# Fitting a nanobody to a pyridoxamine 5'-phosphate oxidase domain

A surface that mixes charged and greasy side chains asks a binder to cover nonpolar atoms without stranding any polar group away from water. Here that surface belonged to a pyridoxamine 5'-phosphate oxidase N-terminal domain-containing protein.

Target: MNYEEALPFLRKNHKGVVSTTRPDGSTHSSIVVCGIYREKPTFVSVYPKSQKIENLRRNPNCTLVSVTGDWRNYAVVEGTVLMTDYDSFDNESMRIKLREAYMSCSDTPHPNWEEYDKAMVQQKAVIVSIDPRRVYGLLR

Starting nanobody, numbered sequentially rather than by an antibody scheme: DVQLQESGGGLVQAGGSLRLSCAASGSSTKLYGWGWWRQAPGKEREFVARILYGEGDYLADSVKGRFTISIDSAENTLALQMNRLKPEDTAVYYCFASVYRSYWGQGTQVTVSS

Modelled complex:
Amino acid sequence: MNYEEALPFLRKNHKGVVSTTRPDGSTHSSIVVCGIYREKPTFVSVYPKSQKIENLRRNPNCTLVSVTGDWRNYAVVEGTVLMTDYDSFDNESMRIKLREAYMSCSDTPHPNWEEYDKAMVQQKAVIVSIDPRRVYGLLR
Amino acid sequence: DVQLQESGGGLVQAGGSLRLSCAASGSSTKLYGWGWWRQAPGKEREFVARILYGEGDYLADSVKGRFTISIDSAENTLALQMNRLKPEDTAVYYCFASVYRSYWGQGTQVTVSS
Repeated sequence: MNYEEALPFLRKNHKGVVSTTRPDGSTHSSIVVCGIYREKPTFVSVYPKSQKIENLRRNPNCTLVSVTGDWRNYAVVEGTVLMTDYDSFDNESMRIKLREAYMSCSDTPHPNWEEYDKAMVQQKAVIVSIDPRRVYGLLR
Repeated sequence: DVQLQESGGGLVQAGGSLRLSCAASGSSTKLYGWGWWRQAPGKEREFVARILYGEGDYLADSVKGRFTISIDSAENTLALQMNRLKPEDTAVYYCFASVYRSYWGQGTQVTVSS
């Protein structure tokens, strides 16, 4: 399976698990809402000092498992992360990009975009995109 | 580990031009994004400009049409061409780069006199 084969599944399936590497080399895993933003597997972290973000800033290797709700179909993307954050962009640019990322990871628009924008600034949200290196899984 | 070093700051008359440079070095030098922030005394840091590979240039509204950002891949340097400078452009200008973490230079002073 290559990335192009997995892309339609990754675009439509928003349930995922992200695995990152702790300082001691052990694996940390967490549930994410994911999608495809600007042709890359993407999730948004709303807590930039979370364990997964701290791990990725030290070691950018990341594994995303995107899995269906019935647990029968999945795709795995291994790669290195690129981060879009408030260090990299001004608040207005981030507002636009965060709304775009939300729509890439959801099937419906946010019920209150002003409330979303405020929350993202307060939480210093980070858009995490994976540059894929290896893709595998089971698509029945 | 990326190290960034700015150069090209100085004193210039209003309406003049300056060109800032930022040299990148280190063991891992593939940079996704490269850019400039600035900070005037007593003010919060302000975004100026950024290049993202494959996405093009992003400039703050306050500098659009006056500033141009570019990368010299052969010398691994980022440049900021600043034209039609105003006293309001007076600040310390910081080079930054990011991929999965942020790297910052020490800053270079730009002073625009009226």

Structures and effects on binding were all computed, not measured. The starting sequence, which had no reliable placement on the target, was the first working design.

## S to D at position 98

Think of this CDR3 swap as a predicted downgrade to binding. It replaced a neutral hydroxyl with a negative charge, but neither version docked convincingly, so no contact could explain the difference.

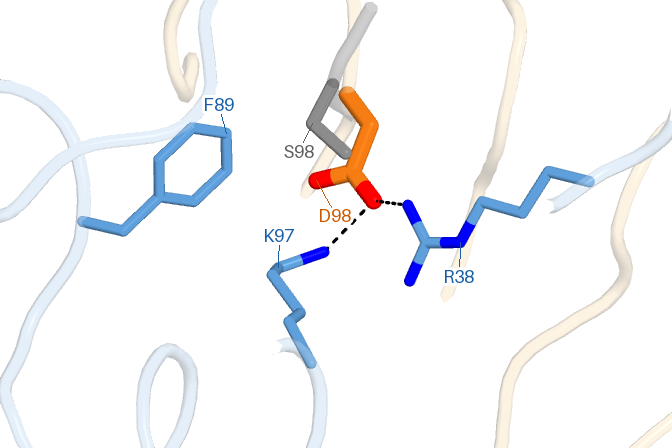
S to D at 98 near target R38, F89 and K97, with the old binder overlaid on the new placement (old side chain gray, new orange, target blue). Dashes in these pictures mark polar contacts in a single prediction; only those that persist from model to model count as bonds in the text.

## Y to E at position 32

In this model, the CDR1 swap appeared to leave the binder worse at binding the target. An aromatic ring gave way to a flexible acid, but with both placements uncertain, the cause stayed open.

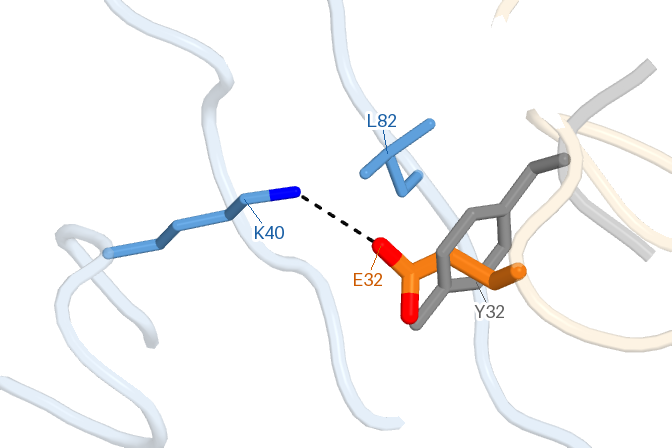
Y to E at 32, with target K40 and L82.

## S to T at position 102

Here the CDR3 swap raised predicted binding sharply. The binder now had a credible placement, with T102 against target D87. Threonine keeps serine's hydroxyl and adds a methyl branch, which may have improved packing or restrained the loop, though one contact hardly explains so large a change. T102 entered the working design.

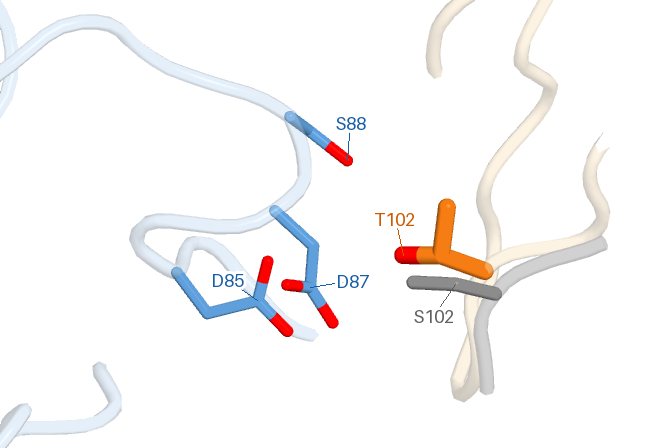
S to T at 102, with target D85, D87 and S88.

## Y to D at position 100

With this CDR3 swap, the predicted result was a large loss of binding. Y100 had rested against target R57, P60 and V81, its backbone hydrogen-bonded to R57. Aspartate might in principle pair with that arginine, but it offers little surface to proline and valine, and the variant had no dependable placement.

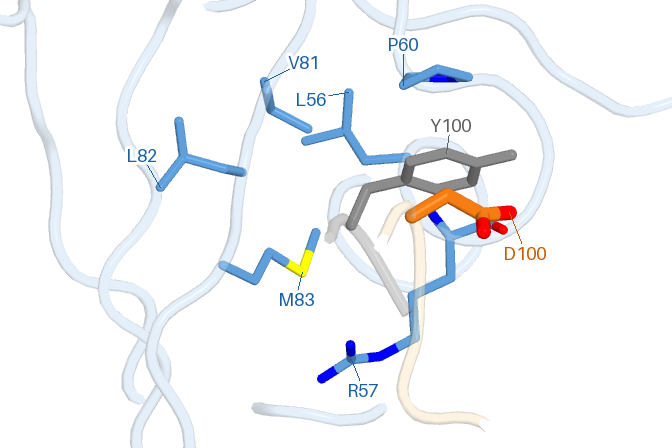
Y to D at 100, overlaid on the earlier complex, with target L56, R57, P60, V81, L82 and M83.

## Y to L at position 32

Once leucine was introduced, the nanobody became a weaker binder in the prediction. Y32 had lain against target L82 and F89, whereas L32 met only T84. Leucine is hydrophobic too, but probably lacked the reach and flat face to cover the same patch.

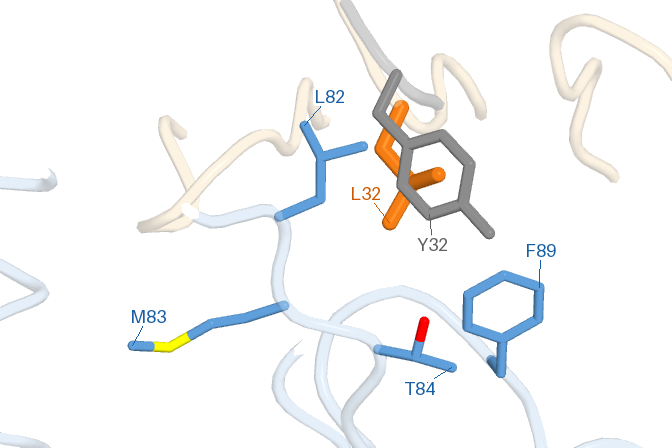
Y to L at 32, with target L82, M83, T84 and F89.

## E to W at position 55

This CDR2 swap amounted to a severe downgrade in predicted binding. E55 had packed against target R38 and formed salt bridges with both R38 and K97. Tryptophan is bulky and uncharged, and losing those ion pairs plausibly explains why the binder no longer docked reliably.

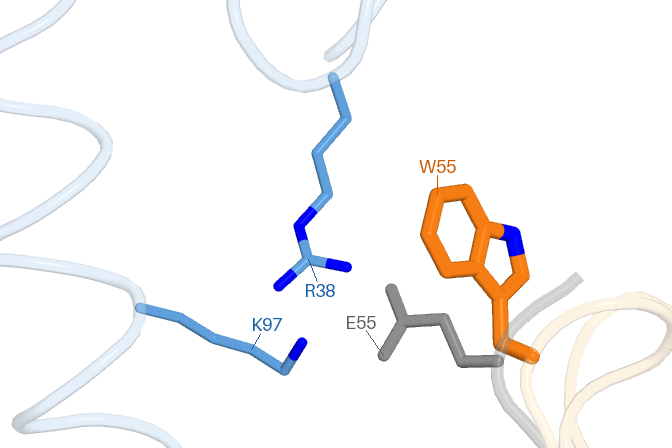
E to W at 55, overlaid on the earlier complex, with target R38 and K97.

## L to T at position 52

This CDR2 swap appeared to leave the modelled binder better at binding. Both residues touched target F89, and the new contacts came elsewhere: binder Y32 now packed against target M83 and T84 and hydrogen-bonded to T84. The smaller threonine may have let CDR1 settle closer. T52 joined T102 in the working design.

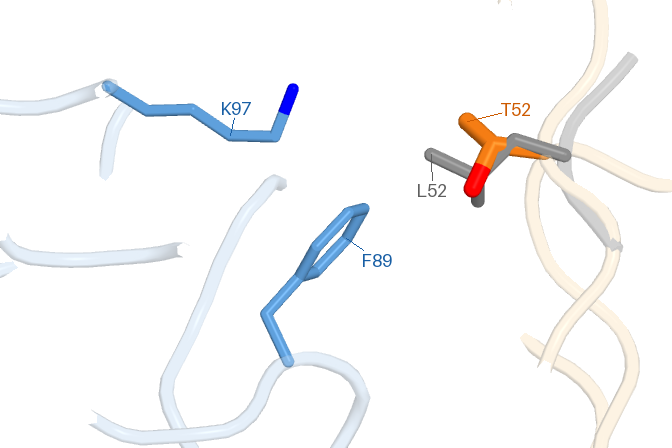
L to T at 52, with target F89 and K97.

## Y to I at position 32

Here isoleucine lowered predicted binding. Tyrosine had covered target L82, M83, T84 and F89, while I32 only grazed the first three and could not supply the hydrogen bond to T84. As with leucine, a shorter aliphatic chain seemed a poor substitute for the ring.

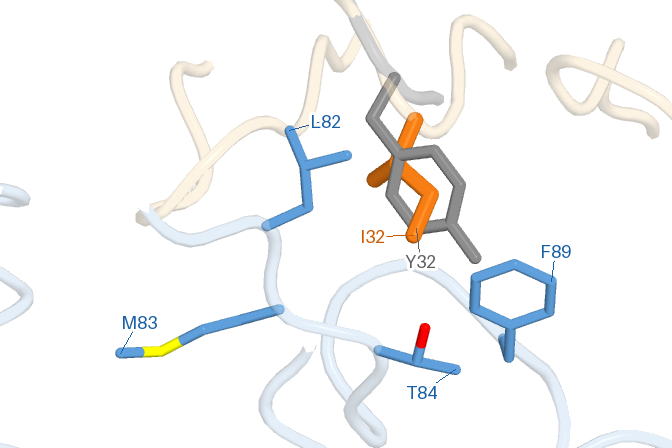
Y to I at 32, with target L82, M83, T84 and F89.

## Y to R at position 100

Taking on arginine brought a steep loss of predicted binding. Tyrosine's contacts with target R57, P60 and V81 gave way to an uncertain placement. Repulsion from R57 could have contributed, but since aspartate also fared badly, the missing ring was the simpler explanation.

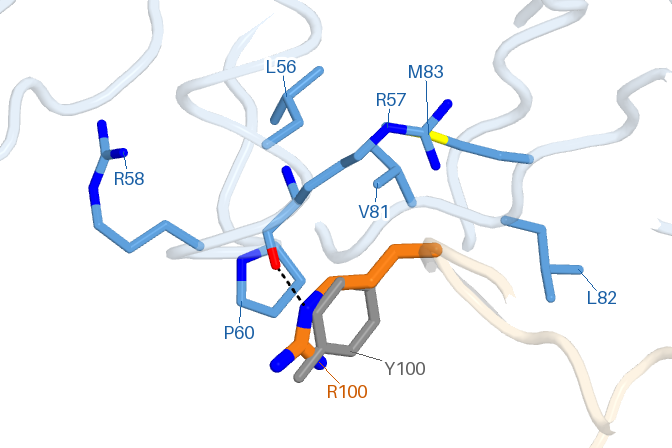
Y to R at 100, with target L56, R57, R58, P60, V81, L82 and M83.

## T to N at position 52

With asparagine introduced, the nanobody became a much weaker predicted binder. T52 had sat against target F89, and the variant found no convincing fit. Leucine and threonine both offer methyl groups to that ring, which a polar amide probably could not replace.

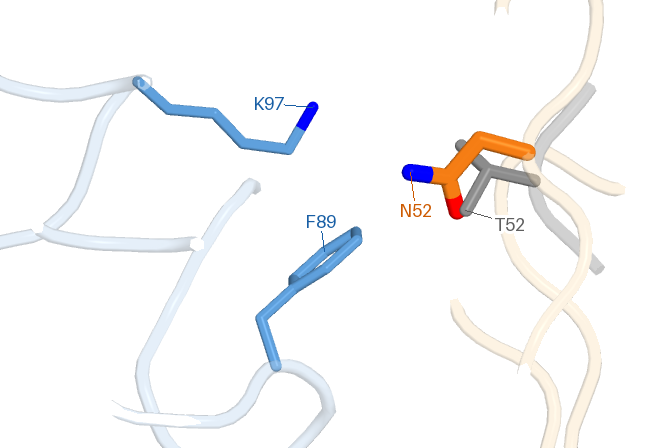
T to N at 52, with target F89 and K97.

## T to F at position 102

Think of this swap as a major downgrade to computed binding. Threonine had fitted against target D87, but with phenylalanine the placement became unreliable. A large ring with no hydroxyl likely suited this acidic loop poorly. Given the serine result, the position seemed to want a small but branched residue.

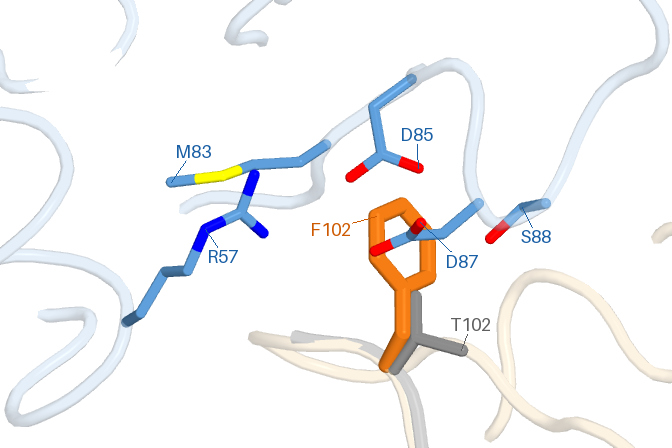
T to F at 102, overlaid on the earlier complex, with target R57, M83, D85, D87 and S88.

## R to Q at position 50

In the model, this CDR2 swap left the binder far worse at binding. R50 had packed on target F89, formed a salt bridge with D90 and hydrogen-bonded to S93. Glutamine, shorter and neutral, gave no trustworthy complex. Those interactions apparently outweighed arginine's unfavorable closeness to the target's positive K97.

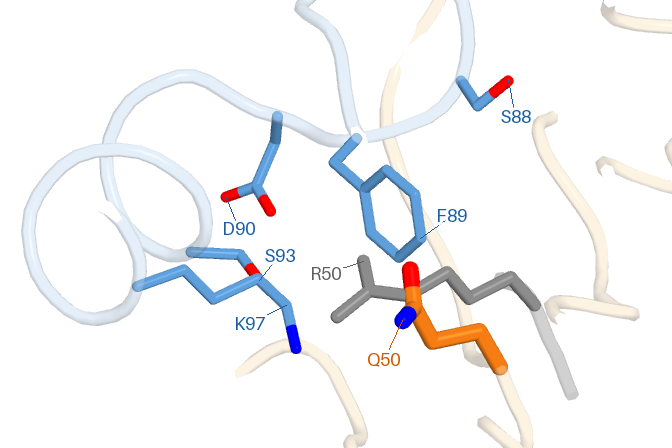
R to Q at 50, with target S88, F89, D90, S93 and K97.

## E to Y at position 55

Here tyrosine lowered predicted binding greatly. Y55 packed against target R38 and K97 and hydrogen-bonded to R38, but both of glutamate's salt bridges were gone. Binder Y32 also lost its packing on target T84 and F89. Together with tryptophan, this suggested that aromatic contact could not stand in for negative charge.

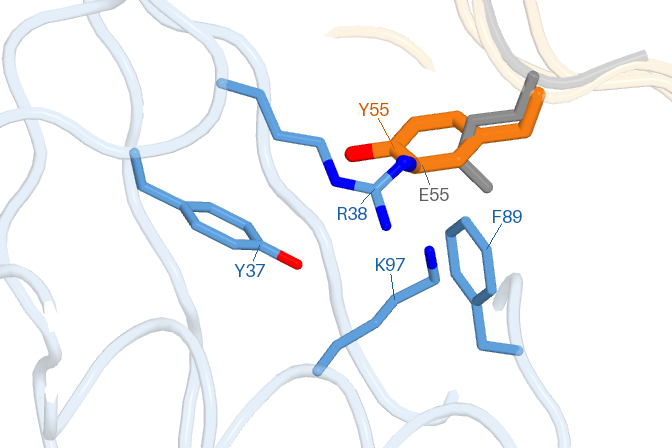
E to Y at 55, with target Y37, R38, F89 and K97.

## Y to L at position 100

The expected result of this swap was a heavy loss of binding. Leucine might have suited target P60 and V81, which tyrosine had touched along with R57, yet no reliable placement emerged. Hydrophobicity alone seemed insufficient, pointing again to the size and shape of tyrosine.

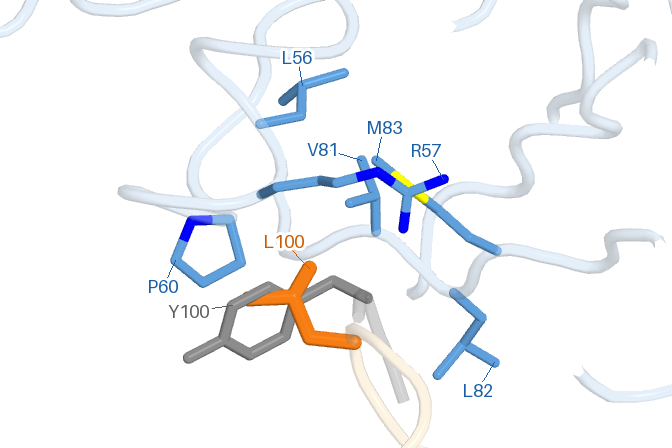
Y to L at 100, with target L56, R57, P60, V81, L82 and M83.

## R to M at position 50

Once methionine was introduced, the nanobody became a far weaker binder in the model, with no settled placement. Methionine can mimic arginine's greasy stem, but not its bonds to target D90 and S93. Like glutamine, it implied that the charged tip mattered.

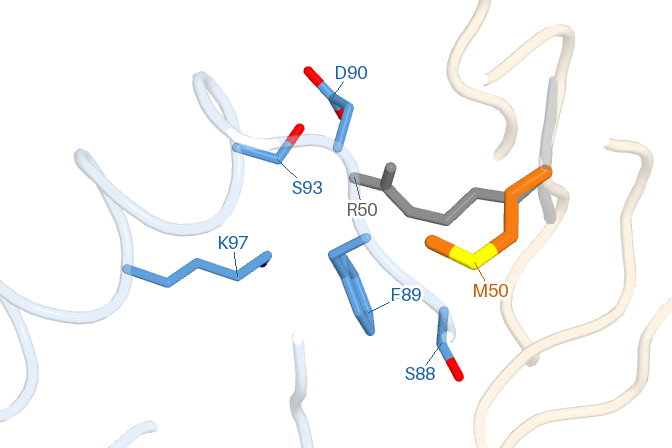
R to M at 50, overlaid on the earlier complex, with target S88, F89, D90, S93 and K97.

## G to T at position 33

This CDR1 swap was an upgrade to predicted binding. Glycine had made no consistent contact, whereas T33 packed against target F89. The added side chain probably filled space beside that ring and may also have stiffened the backbone. T33 was kept.

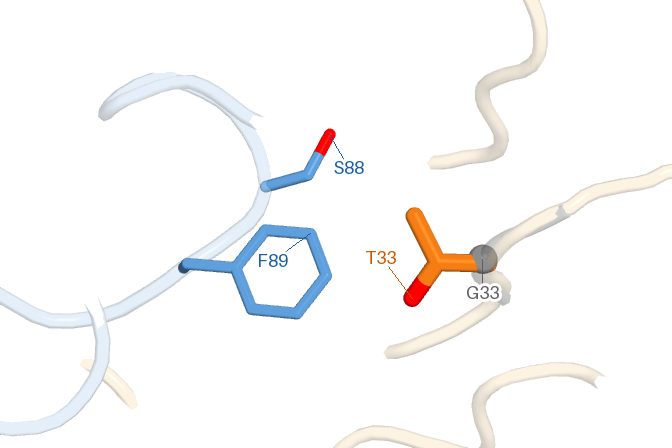
G to T at 33, with target S88 and F89.

## What this target wants

The best design carried T33, T52 and T102, had a confidently modelled interface, and was predicted to bind far better than the start.

Final nanobody: DVQLQESGGGLVQAGGSLRLSCAASGSSTKLYTWGWWRQAPGKEREFVARITYGEGDYLADSVKGRFTISIDSAENTLALQMNRLKPEDTAVYYCFASVYRTYWGQGTQVTVSS

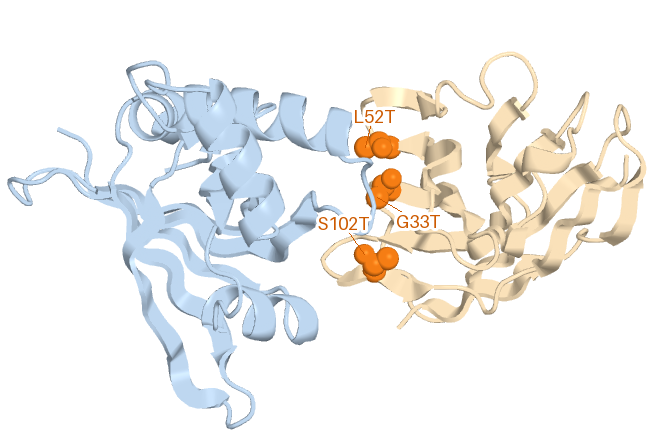
The whole final complex, with the target pale blue, the binder pale orange and side chains that differ from the start as orange spheres.

The predictions favored surrounding target F89 with binder Y32, T33, R50 and T52. Compact threonines suited 33 and 52, while tyrosine at 32 also reached target L82, M83 and T84. Nearby, they favored complementary charges: arginine at 50 for target D90, and glutamate at 55 for target R38 and K97. In CDR3 they favored tyrosine at 100, against target R57, P60 and V81, and threonine at 102, beside target D87.

Other modelled contacts were never probed in a well-placed complex. Binder framework residues W37, R45 and F47 engaged target Y86, D87 and D90. Binder F96 and S98 met target S88, V99 paired its backbone with target M83, and R101 lay against target R57.

The predictions argued against trading either tyrosine for an aliphatic or charged residue, removing the charge at 50 or 55, or placing an amide at 52 or a bulky ring at 102.